# Side-chain replacements in an antibody Fv against a Bacteroidota helix-turn-helix protein

The target, a helix-turn-helix protein from Bacteroidota: MEGRKLRCTQQVAILIRHLRRKKEYSQEYMAAHLDISQNAYSKLETGKIPMTIDRLCEVARILDIAPSDLLAEINADHHL

The starting Fv: VH: QVQLVQSGAEVKKPGASVKVSCKASGYTFTDYNINWMRQAPGQGLEWMGWIFPLLGNTKYADKFQGRVTFTLDTSISTAYMELSRLRSDDTAVYYCARREILGFPLDYWGQGTLVTVSS VL: DVVMTQSPLSLPVTLGQPASISCRSSQSFVGKYAQKIFHWYLQKPGQSPQLLIYKTSNRASGVPDRFSGSGSGTDFTLKISRVEAEDVGVYYCMQSLRAPYTFGQGTKLEIK

Backbone model:
Amino acid sequence: MEGRKLRCTQQVAILIRHLRRKKEYSQEYMAAHLDISQNAYSKLETGKIPMTIDRLCEVARILDIAPSDLLAEINADHHL
Amino acid sequence: QVQLVQSGAEVKKPGASVKVSCKASGYTFTDYNINWMRQAPGQGLEWMGWIFPLLGNTKYADKFQGRVTFTLDTSISTAYMELSRLRSDDTAVYYCARREILGFPLDYWGQGTLVTVSS
Amino acid sequence: DVVMTQSPLSLPVTLGQPASISCRSSQSFVGKYAQKIFHWYLQKPGQSPQLLIYKTSNRASGVPDRFSGSGSGTDFTLKISRVEAEDVGVYYCMQSLRAPYTFGQGTKLEIK
């Protein structure tokens, strides 16, 4: 498993999905708190669209985590 | 029941390598980081790094960078720590422990694996 | 690296008496998440460490209520209201905010 390289956006999306599921929040719940459609939120969680810094901070707030702690879990050396 | 079961004690000569296994059960393996610590005889705990099965990411403490490798076999929910170029001051009990992500505690620990490096 | 400094390093205690262990970090952690990153572990003789207190003040599952944790900033404290024979071992504080994650030197609690 070491050496698998995902883009940072994909790693963040995977982590956010994981954390949302641990809190037992639906995608609809997240979307409502972000004031976006559920479809738009689903695209954030698939990692197919970029996540802005502001959006990351909003998601982290809903999940009651620090954005810096989330970023500490990803491997940024893939394409940096 | 959450459980981390480690491989048995090892005796090695200086210059060799050792690979310690940590088999997890009782939880979803990909939900937690596996952290590795060691404890030299009569000494405190030292963090070596972690591997995150969900992403395949690793983090190594600088002291061990270049000598330690963490790997996984997710099909059997097992993490491995390999330490190379062993020297006598690597003699220690090696522990795995799981950590929930985001700065949470090491909530369940393996039983430890004594690695003795002697000439 | 964040250095965690425990005191005392040796703590002989009479059964039934209170005990207190201090842990000081070399960096101050402030903000709404600061308390989430300090934890206490107990390593009983011949055993692996076990989680005792997490996020400064929360007892892990199965930990008796005679154990309590508190603190903020750089100063954290573990208290045992009435020491029992089963409490013997080495107590470690730990920070899990910044890699490398670091432990205090340990406090060996003994019955005198």

All structures and outcomes here are computed predictions, and none is a laboratory measurement. Numbering runs sequentially along each chain rather than following an antibody scheme.

The site is mostly helical. Heavy-chain CDR-H2 covers target Q11, I14, L15 and H18, while CDR-H3 reaches target L19, K22 and D69. Several heavy-chain residues converge on target E73, and light-chain CDR-L1 meets a target loop at I65 and A66. Each design is built on and compared with the incumbent, the best design so far.

## Design 1: heavy-chain N33M/L102M

Our model estimates that heavy-chain N33M/L102M does not appreciably change binding. Heavy-chain M33 rests against target E73, where the asparagine made a hydrogen bond. Heavy-chain M102 keeps the leucine's contacts with target I65 and D69 but loses L19 and a backbone hydrogen bond to E73. New packing may offset the lost bonds. The starting Fv remains the incumbent.

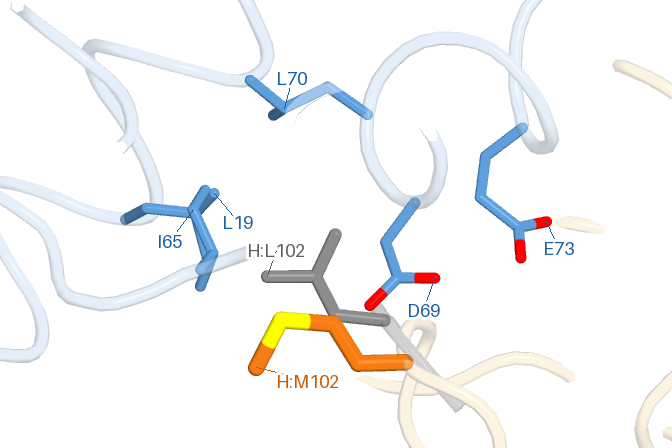
Heavy-chain L102M is shown with the old side chain in gray, the new one in orange, and target L19, I65, D69 and E73 in blue. Each close-up shows one of several predicted models, with close polar atoms joined by dashes; some don't hold up in repeat predictions, and the text doesn't count them.

## Design 2: heavy-chain R99A/light-chain Y33F

The thing to know about heavy-chain R99A/light-chain Y33F is that it leaves predicted binding about the same. The alanine gives up a salt bridge to target E73. The phenylalanine still touches target I65 and A66 but lacks the hydroxyl that bonded to the I65 backbone. Heavy-chain L102 gains contact with target E73, which may compensate. Neither replacement is kept.

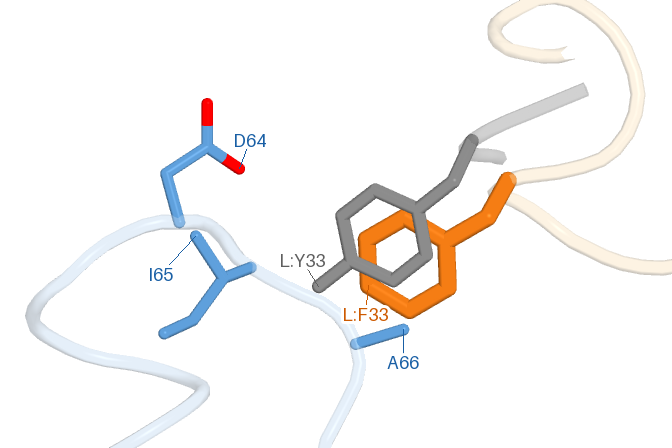
Light-chain Y33F is shown beside target D64, I65 and A66.

## Design 3: heavy-chain L54Y

According to the structural model, heavy-chain L54Y decreases binding to the target. The leucine lies against target I14 and H18. The variant cannot be placed reliably, so a poor fit for the larger, more polar ring is only an inference. The leucine stays.

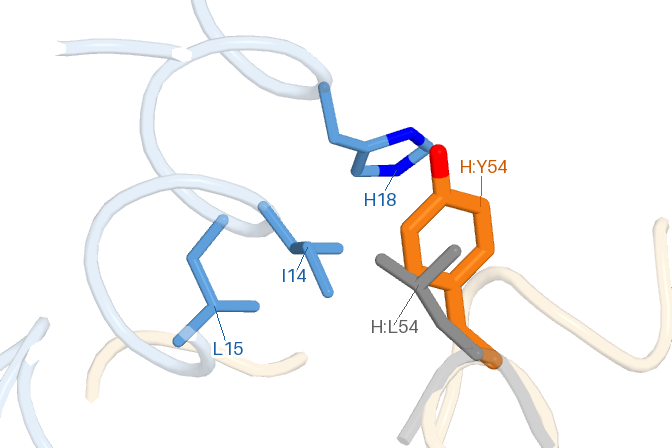
Heavy-chain L54Y is shown with target I14, L15 and H18.

## Design 4: light-chain Y33F

Light-chain Y33F, applied alone, yields a binder predicted to match the incumbent. The ring keeps target A66 but loses both its packing and its hydrogen bond at I65, so the hydroxyl appears to add little. Since design 2 differs only by heavy-chain R99A, that salt bridge also looks dispensable in the starting Fv. The incumbent is unchanged.

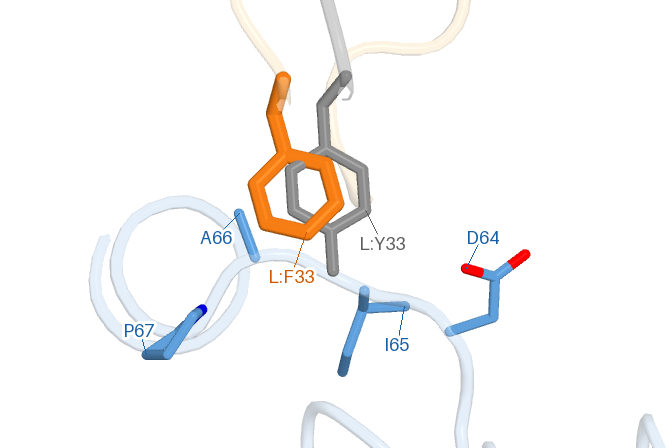
Light-chain Y33F is shown along target D64, I65, A66 and P67.

## Design 5: heavy-chain L55D/G56Y

Where heavy-chain L55D/G56Y is made, predicted affinity slips. Heavy-chain L55 nestles among target Q11, I14 and L15, while heavy-chain G56 only grazes the target's N-terminus. The variant has no dependable pose. A charge on a greasy patch could be costly, as could a ring in place of a flexible glycine, but the effects cannot be separated. Both replacements are dropped.

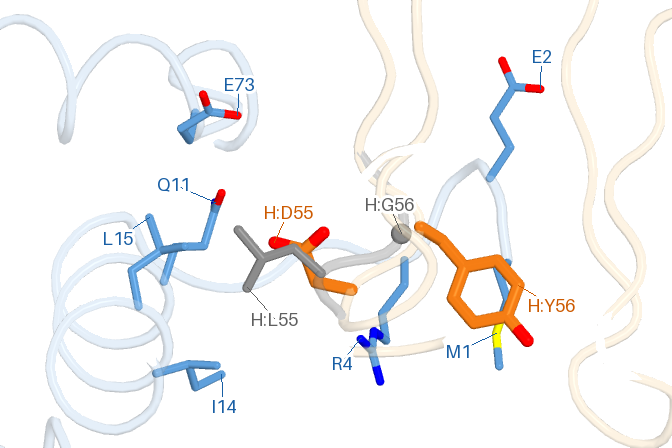
Heavy-chain L55D/G56Y is laid onto the incumbent's pose near target M1, E2, R4, Q11, I14 and L15.

## Design 6: heavy-chain L55W/light-chain Y33I

Our model estimates that heavy-chain L55W/light-chain Y33I diminishes binding. The new contacts are too uncertain to read. Tryptophan may be too large for the leucine's place on target Q11, I14 and L15, or isoleucine may cover target I65 and A66 less well than a ring. The incumbent stands.

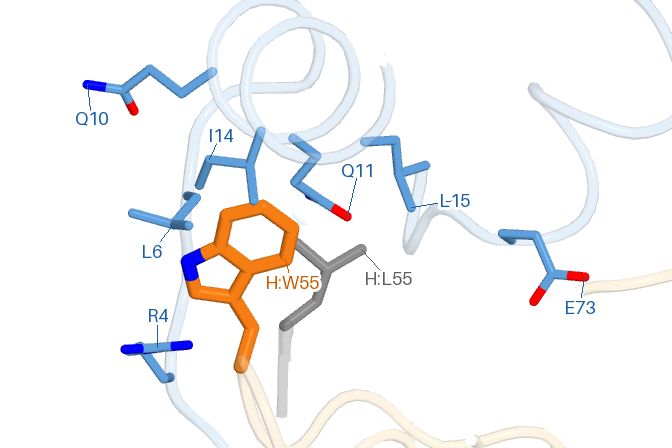
Heavy-chain L55W is superimposed on the incumbent's pose near target Q11, I14 and L15.

## Design 7: heavy-chain F52L/light-chain K36R

The thing to know about heavy-chain F52L/light-chain K36R is that it greatly strengthens the predicted interaction. The lysine hardly reaches target D64, whereas arginine, with its broad guanidinium group, forms a salt bridge and a hydrogen bond to the D64 backbone. Heavy-chain L52 gives up the phenylalanine's contact with target L15 and only brushes E73.

Nearby, heavy-chain I101 gains target H18, heavy-chain N33 loses its bond to target E73, and heavy-chain L102 leaves target I65. The arginine offers the most visible explanation, but neither replacement is tested alone. Both enter the new incumbent.

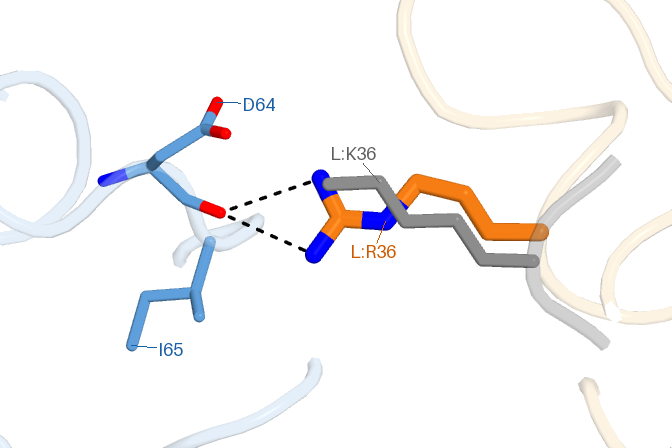
Light-chain K36R is shown with target D64 and I65.

## Design 8: heavy-chain L55Y/R99K

According to the structural model, heavy-chain L55Y/R99K sharply decreases binding. The leucine's packing on target Q11, I14 and L15 and the arginine's salt bridge to target E73 are both at stake, and no trustworthy pose emerges. The earlier tolerance of heavy-chain R99A casts suspicion on the tyrosine without proving it responsible. Neither replacement is kept.

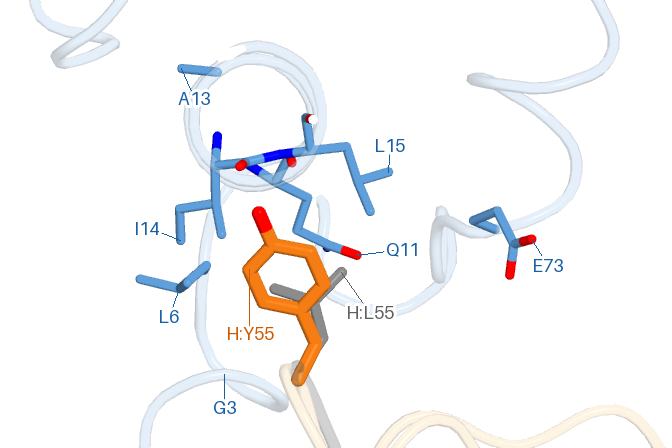
Heavy-chain L55Y is overlaid on the incumbent's pose beside target Q11, I14 and L15.

## Design 9: heavy-chain L102A

Heavy-chain L102A, applied to the incumbent, yields a binder predicted to be much tighter. The leucine presses on target L19, D69, L70 and E73. Alanine keeps L19, D69 and the backbone hydrogen bond to E73. Heavy-chain N33 regains its bond to that glutamate and heavy-chain I101 now touches it, suggesting that a smaller side chain lets the loops settle. Light-chain R36 loses its bonds to target D64, so these seem unnecessary here. The alanine is carried forward.

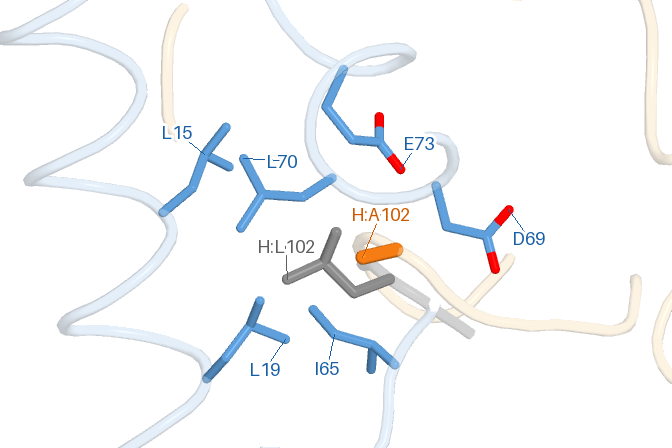
Heavy-chain L102A is shown among target L19, D69, L70 and E73.

## Design 10: heavy-chain L54V/N57T

Where heavy-chain L54V/N57T is made, computed affinity falls steeply. Valine keeps target H18 but loses I14. The asparagine bonds to target Q11 and the E73 backbone and rests on N75, whereas threonine only skims Q11 and E73. Both beta-branched side chains seem to lack reach, and shifts in CDR-H3 packing do not rescue the design. It is set aside.

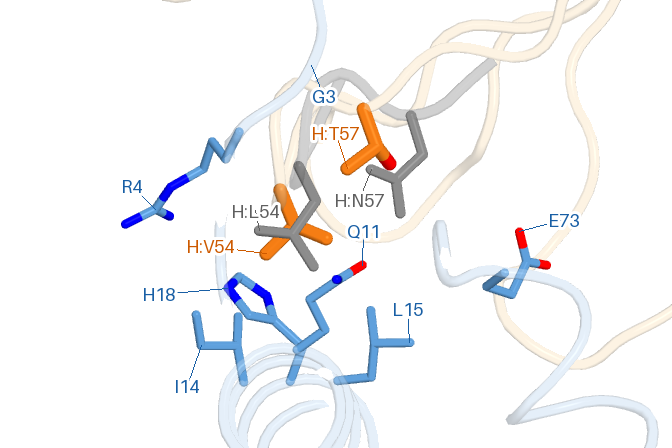
Heavy-chain L54V/N57T is shown with target Q11, I14, H18 and E73.

## Design 11: heavy-chain L52H/I101N

Our model estimates that heavy-chain L52H/I101N greatly diminishes binding. Histidine sits against target E73, which the leucine only grazed. Asparagine abandons the isoleucine's contacts with target H18 and E73 for I65, and heavy-chain N57 loses target N75. Placing polar groups where nonpolar ones sat may cost more than the new contacts repay. The incumbent holds.

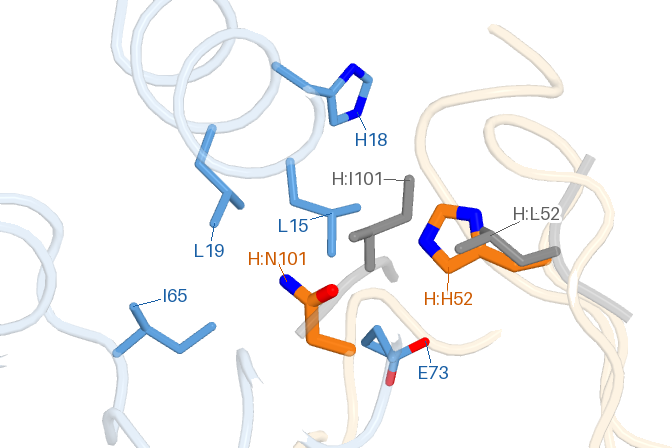
Heavy-chain L52H/I101N is shown with target L15, H18, L19, I65 and E73.

## Design 12: heavy-chain F104H/light-chain Y33W

The thing to know about heavy-chain F104H/light-chain Y33W is that it strengthens the modelled interaction. Histidine preserves the phenylalanine's packing against target D69 and adds a hydrogen bond to it. The incumbent's tyrosine touches only target A66, while the wider tryptophan spans D64, I65 and A66. Either or both may supply the gain, and both are carried forward.

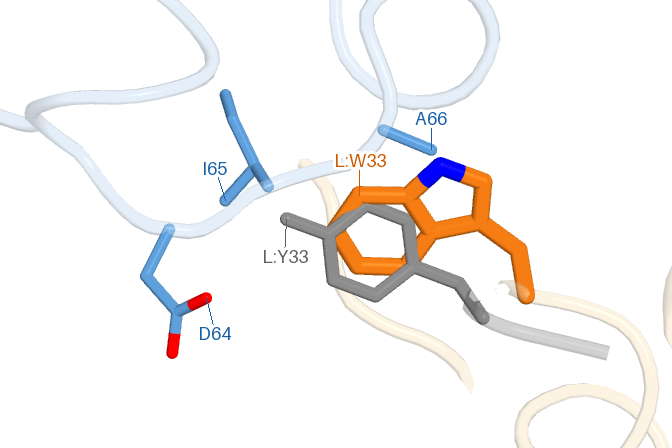
Light-chain Y33W is shown beside target D64, I65 and A66.

## Design 13: heavy-chain L55K/A102V

According to the structural model, heavy-chain L55K/A102V greatly decreases binding. The complex cannot be modelled with confidence. Lysine would bring a charge to the leucine's patch at target Q11, I14 and L15, and valine might crowd the alanine's place by target L19 and D69. Neither is adopted.

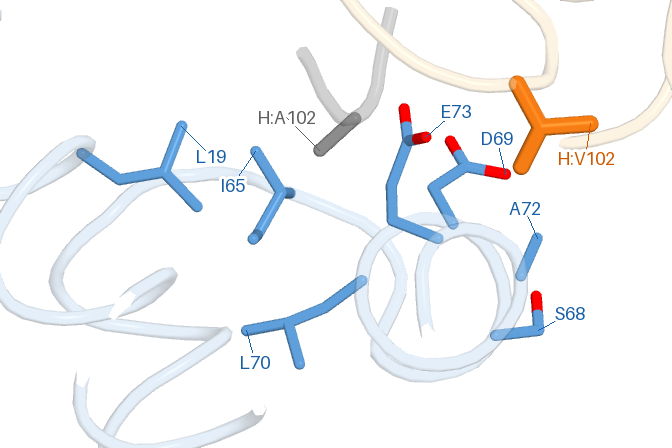
Heavy-chain A102V is laid onto the incumbent's pose among target L19, D69, L70 and E73.

## Design 14: heavy-chain N57Q

Heavy-chain N57Q, applied to the incumbent, yields a binder predicted to be looser. Glutamine keeps the bond to target Q11 and the packing on N75, and adds bonds to N75 and the R4 backbone. However, it loses the bond to the target E73 backbone, which suggests that the placement of hydrogen bonds matters more than their number. The asparagine stays.

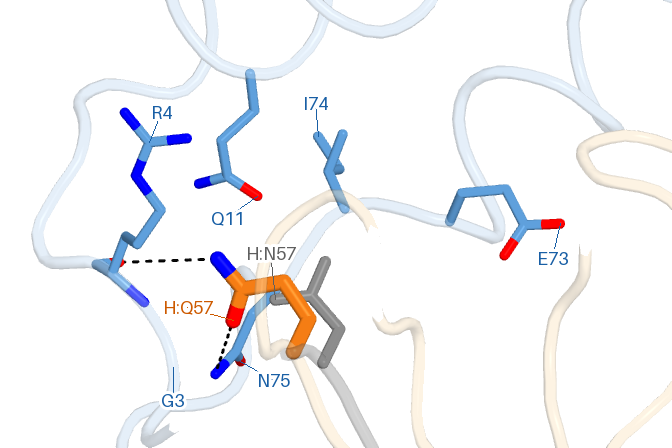
Heavy-chain N57Q is shown with target R4, Q11, E73 and N75.

## Design 15: heavy-chain L54F

Where heavy-chain L54F is made, expected affinity slips. Phenylalanine retains the leucine's contacts with target I14 and H18 and adds L15, so the contacts do not explain the loss. Together with the tyrosine result, this hints that a flat ring suits the position less well than leucine. The incumbent is retained.

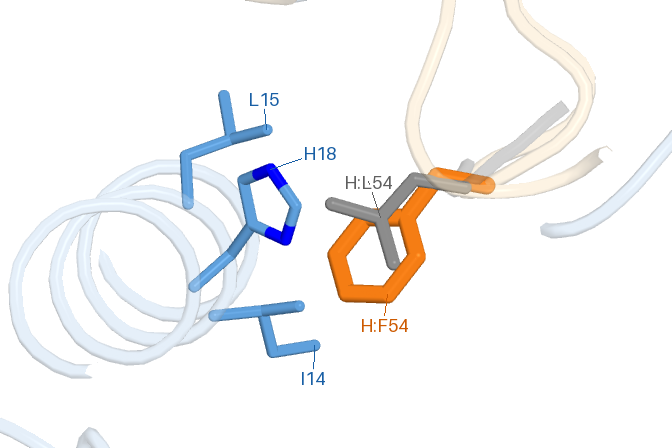
Heavy-chain L54F is shown with target I14, L15 and H18.

## The resulting Fv

Design 12 is the best overall and is predicted to bind far better than the start, with a confidently modelled interface. It carries heavy-chain F52L/L102A/F104H and light-chain Y33W/K36R.

Its sequence: VH: QVQLVQSGAEVKKPGASVKVSCKASGYTFTDYNINWMRQAPGQGLEWMGWILPLLGNTKYADKFQGRVTFTLDTSISTAYMELSRLRSDDTAVYYCARREIAGHPLDYWGQGTLVTVSS VL: DVVMTQSPLSLPVTLGQPASISCRSSQSFVGKWAQRIFHWYLQKPGQSPQLLIYKTSNRASGVPDRFSGSGSGTDFTLKISRVEAEDVGVYYCMQSLRAPYTFGQGTKLEIK

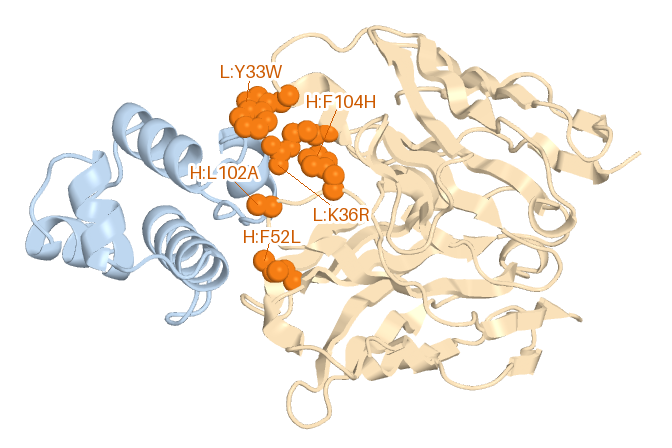
The whole final complex shows the target in pale blue, the Fv in pale orange, and side chains that differ from the start as orange spheres.

## What this target wants from a binder

Over target I14, L15 and H18, the predictions favor leucines at heavy-chain 54 and 55 and a nonpolar isoleucine at heavy-chain 101. Around target E73, they favor asparagine at heavy-chain 57 to bond with the target backbone, and a small alanine at heavy-chain 102, whose own backbone bonds to the glutamate. Heavy-chain N33, W50 and R99 complete that cluster, although N33 and R99 appear replaceable in the starting Fv. Heavy-chain D31 and E100 pair with target H18 and K22 but are untested.

Along target D64 to D69, the favored combination is histidine at heavy-chain 104, tryptophan at light-chain 33 and arginine at light-chain 36. Like leucine at heavy-chain 52, each is supported only as part of a pair.

The predictions disfavor aromatic rings at heavy-chain 54, a longer side chain at 57 and bulk at 102. Paired replacements also warn against charged or aromatic residues at heavy-chain 55, beta-branched ones at 54 and 57, and polar ones at 52 and 101.